# Editing an antibody against a CXXX repeat peptide modification system protein

The target was a CXXX repeat peptide modification system protein from Eubacteriales, or possibly one domain of it, and the binder was an antibody Fv. All structures and binding changes described here came from computation, and none was observed in an experiment.

Target sequence: MMNHIKVGKVTVAEKNFMLPIYNRRASLEELILTVSEKVHPDLYGKINNDLASTRIEYDNWWQKMQQKYSWKVNQNGYWIMDFNTCEVMLNEECEQANV

Starting design: VH: QVQLVQSGAEVKKPGSSVKVSCKASGGSFSRYAIGWVRQAPGQGLEWVGSVIFSTGTANYARKFQGRVTITADKSSNIAYMELTSLRFEDTAVYYCARIRRALSFGFYDYFGSGMDVWGQGTTVTVSS VL: QSALTQPPSASGSPGQSVTISCTGTYNEFVNLNYVSWYQQHAGKVPKLMIFEVRFRASGVPDRFSGSKSGNTASLTVSGLQAEDEADYYCSSTGVLKPVIVFGGGTKLTVL

Predicted structure:
């Protein structure tokens, strides 16, 4: 069971910086599934390199935003952003024991 | 409180197999992965492999590829690690641990953060 | 050989600060945005201290902090106490593959 908690917002400019990174990461993740490393090793390698760079940019943005805004962190949850509202939600799992 | 309870200690001969279980109580693994980490006497921590509980997808350290099988039984909330063709150097404590979801969302974000709940460990001794 | 390099030992006197390094190059096994730190007392199971570079796990005191610069992640223990004497491991996941690697560990001695 997941709880959804609004923890903050980013600016429109910050969202606009992330949106192409998010889209590029998603597109590369889909693309690499369509290419065989055995059959097309050079193309696979280029896609891998692009994906690795884009994933690092993706991760760096989240870390930078959390450092800036200091919104809530939960070791049993994760953040998602609504690109329409620029709101950041924390989705967290309840740790309730049933015993 | 999520707790991970592992099966008991095993003494095995070289060339045989061992299967260790890891049962979650007090919670569900549905959004988590289960990792297996071993520690030989006097040595550091070594990742063996992991399984994504919801999909059953497993990944293994290259060193163990071909000898290890890690599975998840959703109905019983148990993960298993089976190691075959045992050698003397496989003598170790084998831990299961819950791998938390990454803080950022994405297709590829089951891993990338820490192991937040650990089982008590299962000692596997390989001797003649 | 581990893809993450830690010094084999570190030491400090009570009340001092000690920093433990964890160095790796971004590749299929190492993404320094996902470094975690574990504390292990002799004969005990490992305990997660820090996840995703800087976030303390539940119940971990503020004197434990994490950071990253370049190819090095760091765990800093300030206000060193006797109970901090333990082995410390860093770990990371890969950039492209959901694999995990551990550093070789650092034995922290409180003098």

HC and LC mark the antibody's heavy and light chains, each numbered sequentially rather than by an antibody scheme. Residues without either label belong to the target.

In the starting design, CDR-H3 lay along a target strand. HC L103 and HC F105 paired with the backbone of W79, while HC R101 and HC F105 leaned on Y78. HC R98 and HC R100 hydrogen-bonded to the loop leading into that strand, and CDR-H1 reached M2 and E93. The light chain covered a helical face from N48 to Q67, with LC N31, LC N33 and LC Y34 gathered around D59. This design was the first lead, and a script chose the edits.

Design 1. When HC G106A was introduced into the current lead, predicted binding held steady. This CDR-H3 glycine had only grazed R25 and Y58, and alanine still just brushed Y58. HC R31 picked up contact with E93, while HC F105 lost its backbone pairing with W79 and LC F51 left V73 and Q75. The extra methyl group seemed tolerated but found little to do, and the edit was dropped.

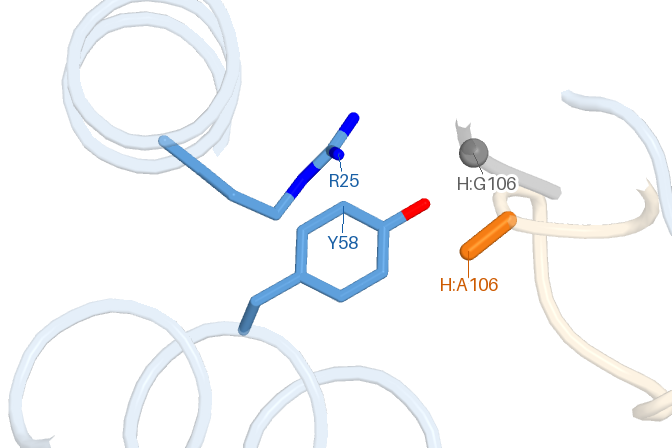
HC G106A beside target R25 and Y58, with the old side chain in gray, the new one in orange and target residues in blue. Here and below, any dashes link polar atoms that lie close in one sampled model; the text follows the consensus of the predictions, so the two can differ.

Design 2. Under LC E52S, modelled binding was worse. The CDR-L2 glutamate had made only glancing contact with Q63, and the serine variant formed a backbone hydrogen bond to it. Across the interface, however, HC R98 lost its bond to N76, and HC R100 lost its bonds to the backbone of Q75 and G77. That looser hold on the target loop may have outweighed the local gain, and the glutamate stayed.

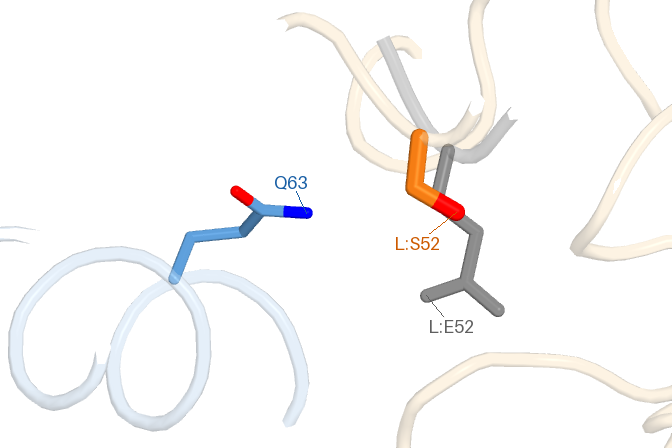
LC E52S beside target Q63.

Design 3. Where HC F105W + LC L96I were made, predicted affinity was preserved. Tryptophan kept the phenylalanine's contact with Y78 and its backbone bonds to Y58 and W79, but missed I80. In CDR-L3, isoleucine still rested on N48 and A52, giving up L51 and adding a backbone bond to R55. Both swaps retained hydrophobic character, and together they brought no net benefit, so neither was kept.

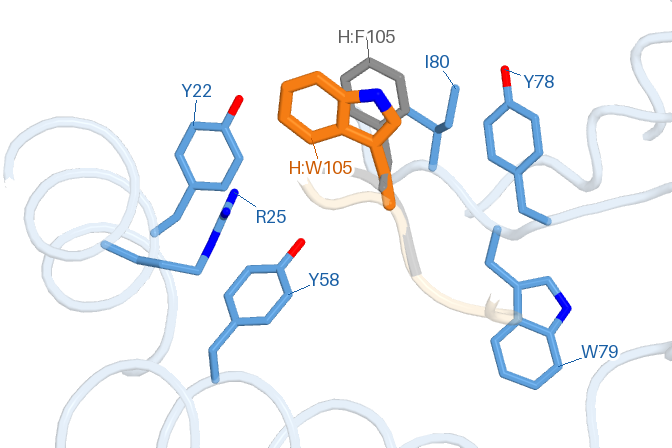
HC F105W with target Y22, R25, Y58, Y78, W79 and I80.

Design 4. Here HC G26R kept computed binding about level. The glycine, in CDR-H1, had skimmed the target's tail from E95 to N98. Arginine might have paired with an acid there, but it made no lasting contact with the target. The position appeared too peripheral for the charge to help, and the lead was unchanged.

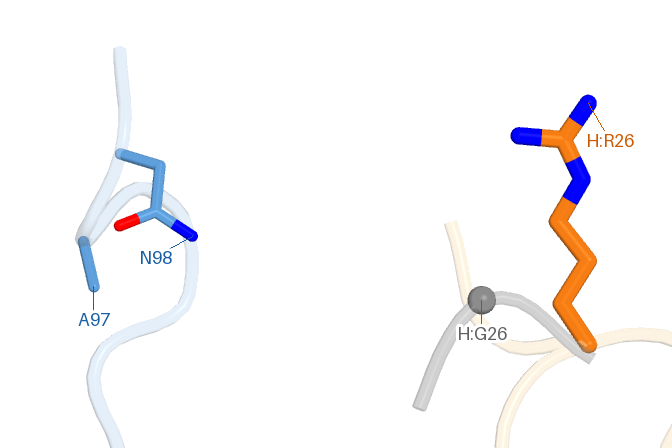
HC G26R near target A97 and N98.

Design 5. Taken alone, the HC F105I variant was predicted to bind about as tightly as the current lead. Like tryptophan, isoleucine lost I80 but retained Y78 and the backbone bonds to Y58 and W79. In this setting, apparently, neither an aromatic ring nor contact with I80 was essential. With nothing gained, phenylalanine remained.

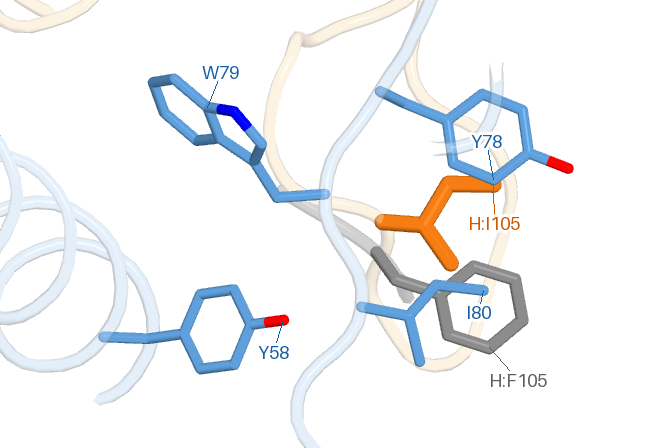
HC F105I with target Y58, Y78, W79 and I80.

Design 6. When LC N33Q was introduced, predicted binding declined. The CDR-L1 asparagine had nestled against D59 and Q63, bonding to N60 and making a backbone bond with Q63. Glutamine still bonded to N60 and Q63 but no longer packed against the latter. HC F105 also lost I80 and its pairing with W79, and HC R100 let go of G77. The longer amide may have fitted the helix less snugly, and it was discarded.

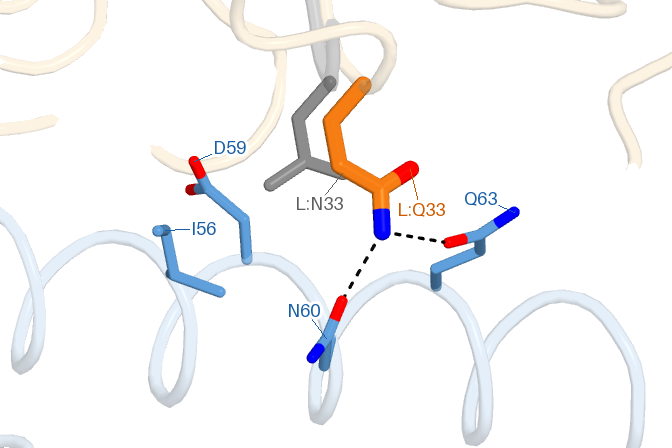
LC N33Q with target I56, D59, N60 and Q63.

Design 7. Under LC Y34R, predicted binding was better. The CDR-L1 tyrosine had packed against D59 and hydrogen-bonded to it, whereas arginine formed a salt bridge with that acid, despite coming close to the like charge of R25. CDR-H3 gained contacts too: HC S104 bonded to D59, HC D109 formed a salt bridge with R25, and HC F111 settled against R55. The new charge pairing probably more than paid for the loss of HC F105's contacts with W79 and I80. This design became the current lead.

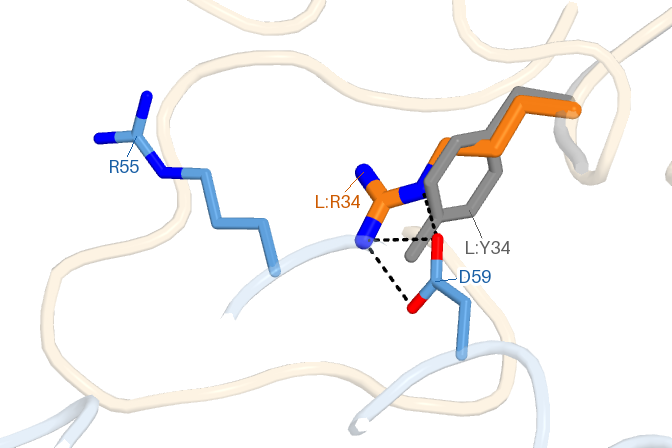
LC Y34R with target R55 and D59.

Design 8. Where HC F105L was made, modelled affinity slipped. Leucine lay against Y78 just as phenylalanine did in the new lead, so the local contacts did not explain the drop. Farther along CDR-H3, HC D109 parted from R25 and HC F111 from R55. Since isoleucine had been tolerated in the earlier lead, the cost may have depended on side-chain shape or on the loop's new arrangement. The edit was not kept.

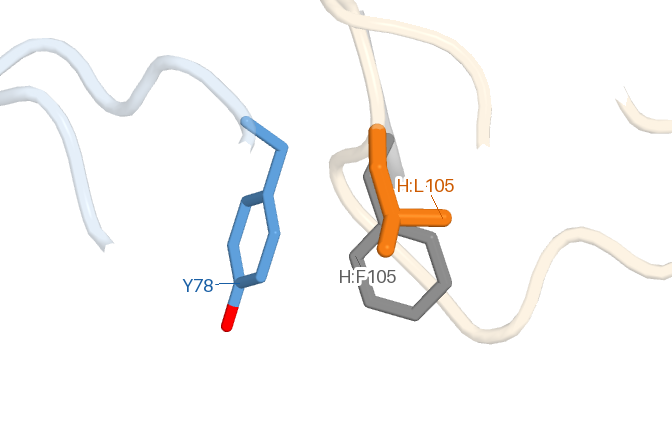
HC F105L beside target Y78.

Design 9. Here HC A102K lowered predicted binding sharply. The CDR-H3 alanine had sat at the edge of Y78, while lysine reached D59 and formed a salt bridge. But HC S104 lost its bond to D59, and the contacts of HC D109 with R25 and HC F111 with R55 disappeared. With LC R34 already at that acid, another long, positive side chain may have crowded the site and displaced the loop. Alanine stayed.

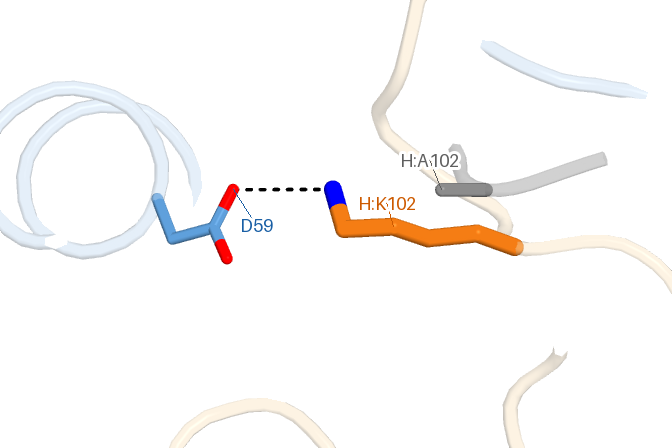
HC A102K beside target D59.

Design 10. On its own, the LC A57H variant was expected to bind about as tightly as the current lead. Alanine in CDR-L2 had hardly reached Q75. Histidine hydrogen-bonded to it, and LC S58 packed against it as well. Meanwhile, the framework residue LC F51 lost V73 and Q75, and HC R100 traded G77 for N74. The gains and losses around this loop seemed to cancel, and the lead stood.

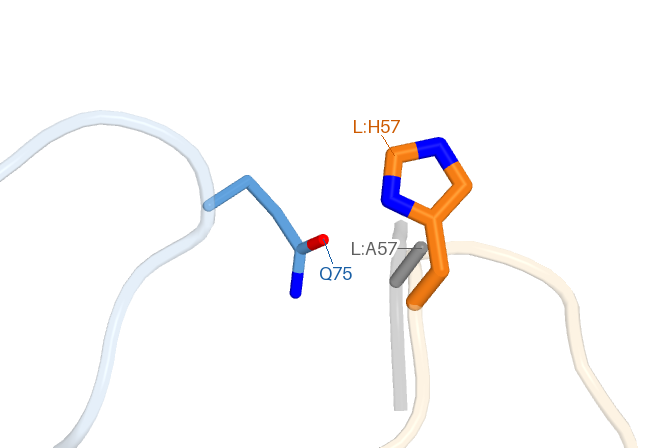
LC A57H beside target Q75.

Design 11. When LC R34L + LC S58G were introduced, computed binding declined steeply. Leucine could not replace the arginine's salt bridge to D59 and found no stable partner, and HC D109 and HC F111 again lost R25 and R55. Glycine, in CDR-L2, preserved the serine's backbone bond to Q75. The missing salt bridge was the likelier cause, though neither edit was tested alone. Both were dropped.

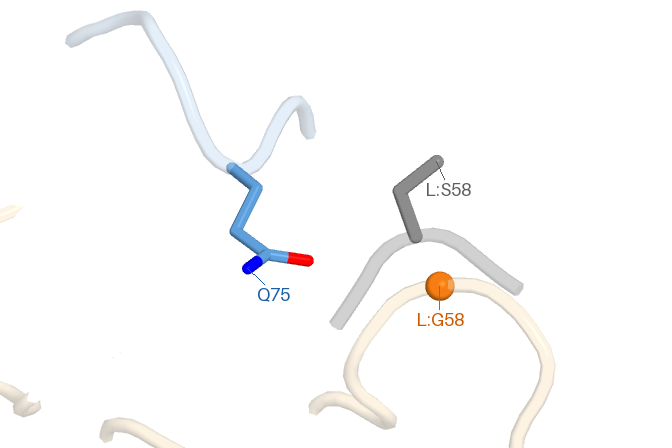
LC S58G beside target Q75.

Design 12. Under LC F55W, predicted binding was worse. The CDR-L2 phenylalanine had rested on Q66, V73 and W79, and tryptophan kept those contacts while adding a hydrogen bond to Q66. Although LC N33 gained a closer hold on Q63, LC R54 lost its bond to that residue's backbone, LC F51 left Q75, and HC S104 left D59. The larger ring may have nudged its neighbours out of place, so phenylalanine was retained.

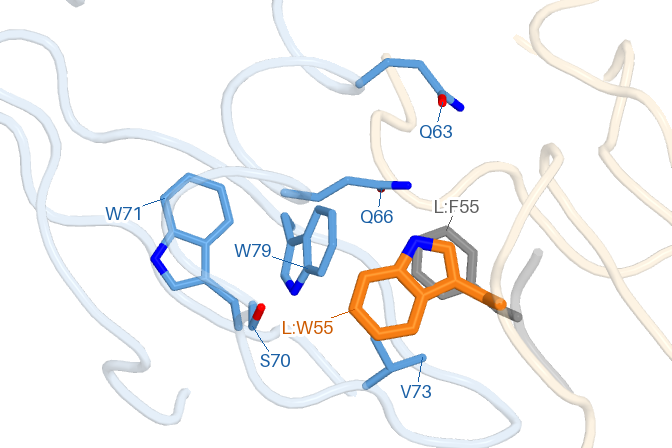
LC F55W with target Q63, Q66, S70, W71, V73 and W79.

Design 13. Where HC Y108G was made, predicted affinity climbed. The CDR-H3 tyrosine had lain against E29, E30 and L33, while glycine made no steady contact at all. Its neighbour HC F107, however, now packed onto the helix at R25 and A26, and HC R100 bonded to the N74 backbone. HC F111 and LC F51 lost packing contacts. Removing the bulky ring and freeing the backbone plausibly let the adjacent phenylalanine seat better. This design became the current lead.

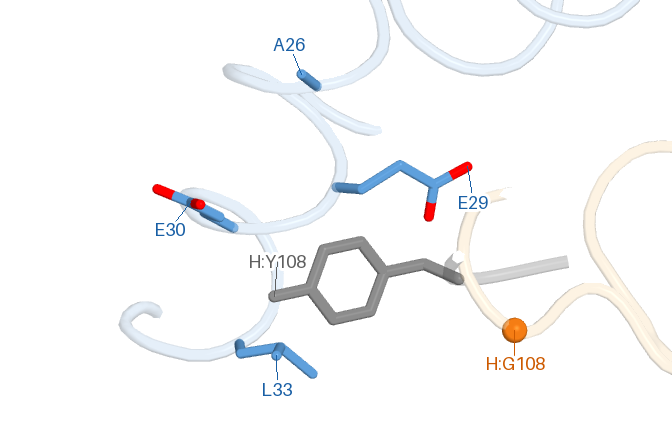
HC Y108G with target A26, E29, E30 and L33.

Design 14. Here HC F105Q lowered modelled binding. Polar glutamine only brushed Y78, where phenylalanine had packed against it. On either side, HC S104 came away from Y58, and HC F107 from Y22 and R25. As with leucine, the losses spread along CDR-H3, suggesting that this side chain helped position the loop in the later leads. The edit was discarded.

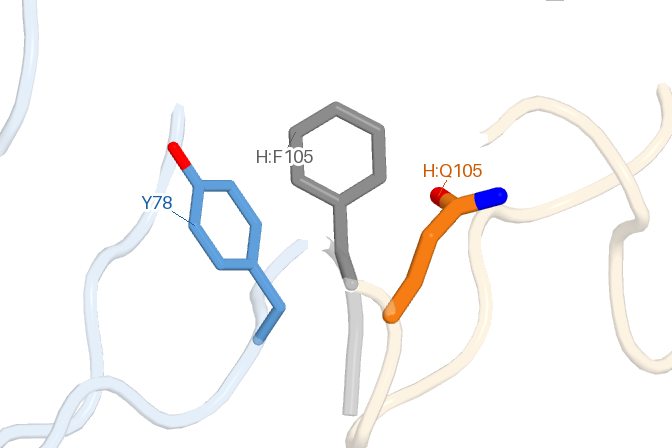
HC F105Q beside target Y78.

Design 15. Taken together, HC S113A + LC S58N were predicted to bind the target more tightly than the current lead. HC position 113, in CDR-H3, had no steady target contact as either serine or alanine. In this lead, LC S58 had only grazed Q75, whereas asparagine packed against it and made a backbone hydrogen bond. LC F51 regained Q75 and HC F111 regained R55, while HC R100 lost N74 and LC L96 lost L51. The asparagine offered the more visible explanation, but an indirect effect of the alanine could not be excluded. Both edits were kept.

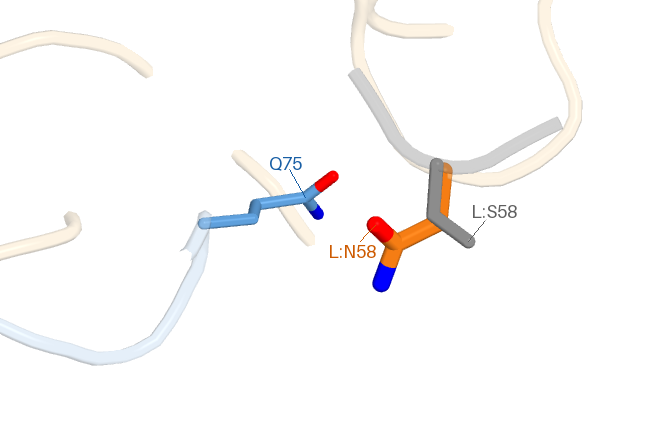
LC S58N beside target Q75.

The best design overall was design 15, which carried HC Y108G + HC S113A + LC Y34R + LC S58N. It was predicted to bind far better than the starting design, and its interface was modelled with confidence.

Final design: VH: QVQLVQSGAEVKKPGSSVKVSCKASGGSFSRYAIGWVRQAPGQGLEWVGSVIFSTGTANYARKFQGRVTITADKSSNIAYMELTSLRFEDTAVYYCARIRRALSFGFGDYFGAGMDVWGQGTTVTVSS VL: QSALTQPPSASGSPGQSVTISCTGTYNEFVNLNRVSWYQQHAGKVPKLMIFEVRFRANGVPDRFSGSKSGNTASLTVSGLQAEDEADYYCSSTGVLKPVIVFGGGTKLTVL

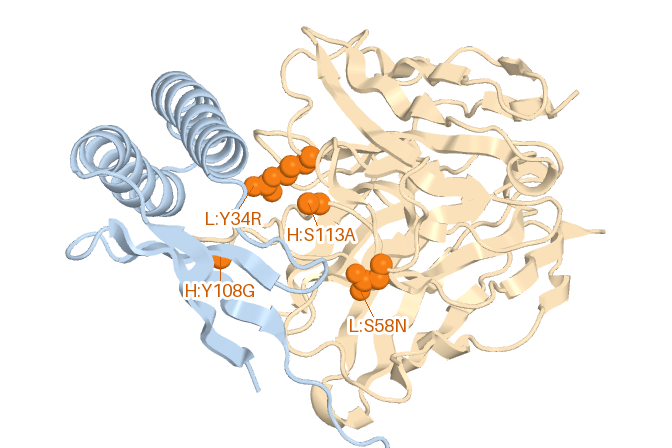
The whole final complex, with the target in pale blue, the binder in pale orange and the side chains that differ from the start as orange spheres.

For this target, the predictions favored a polar cluster around D59, with arginine at LC 34, short amides at LC 31 and LC 33, and serine at HC 104. On the helix carrying R25, they favored phenylalanine at HC 107, glycine beside it at HC 108, and an acid at HC 109, with HC F111 resting on R55 nearby. The strand at Y78 and W79 suited hydrophobic partners, namely HC L103 and HC F105, and no replacement improved on that phenylalanine. Around the target loop, the best design used HC R98, HC R100 and LC N58 for hydrogen bonds, and LC F51 and LC F55 for packing. Its edges were held by CDR-H1 at M2 and E93, and by the nonpolar LC V95 and LC L96 at A52.

The predictions disfavored adding lysine at HC 102 beside the already paired D59, lengthening LC N33, enlarging LC F55, trimming LC E52 to serine, and putting leucine or glutamine at HC 105 in the later leads. Several of those edits made a new bond yet lowered predicted binding, so a new contact was best judged by what happened to the rest of the interface.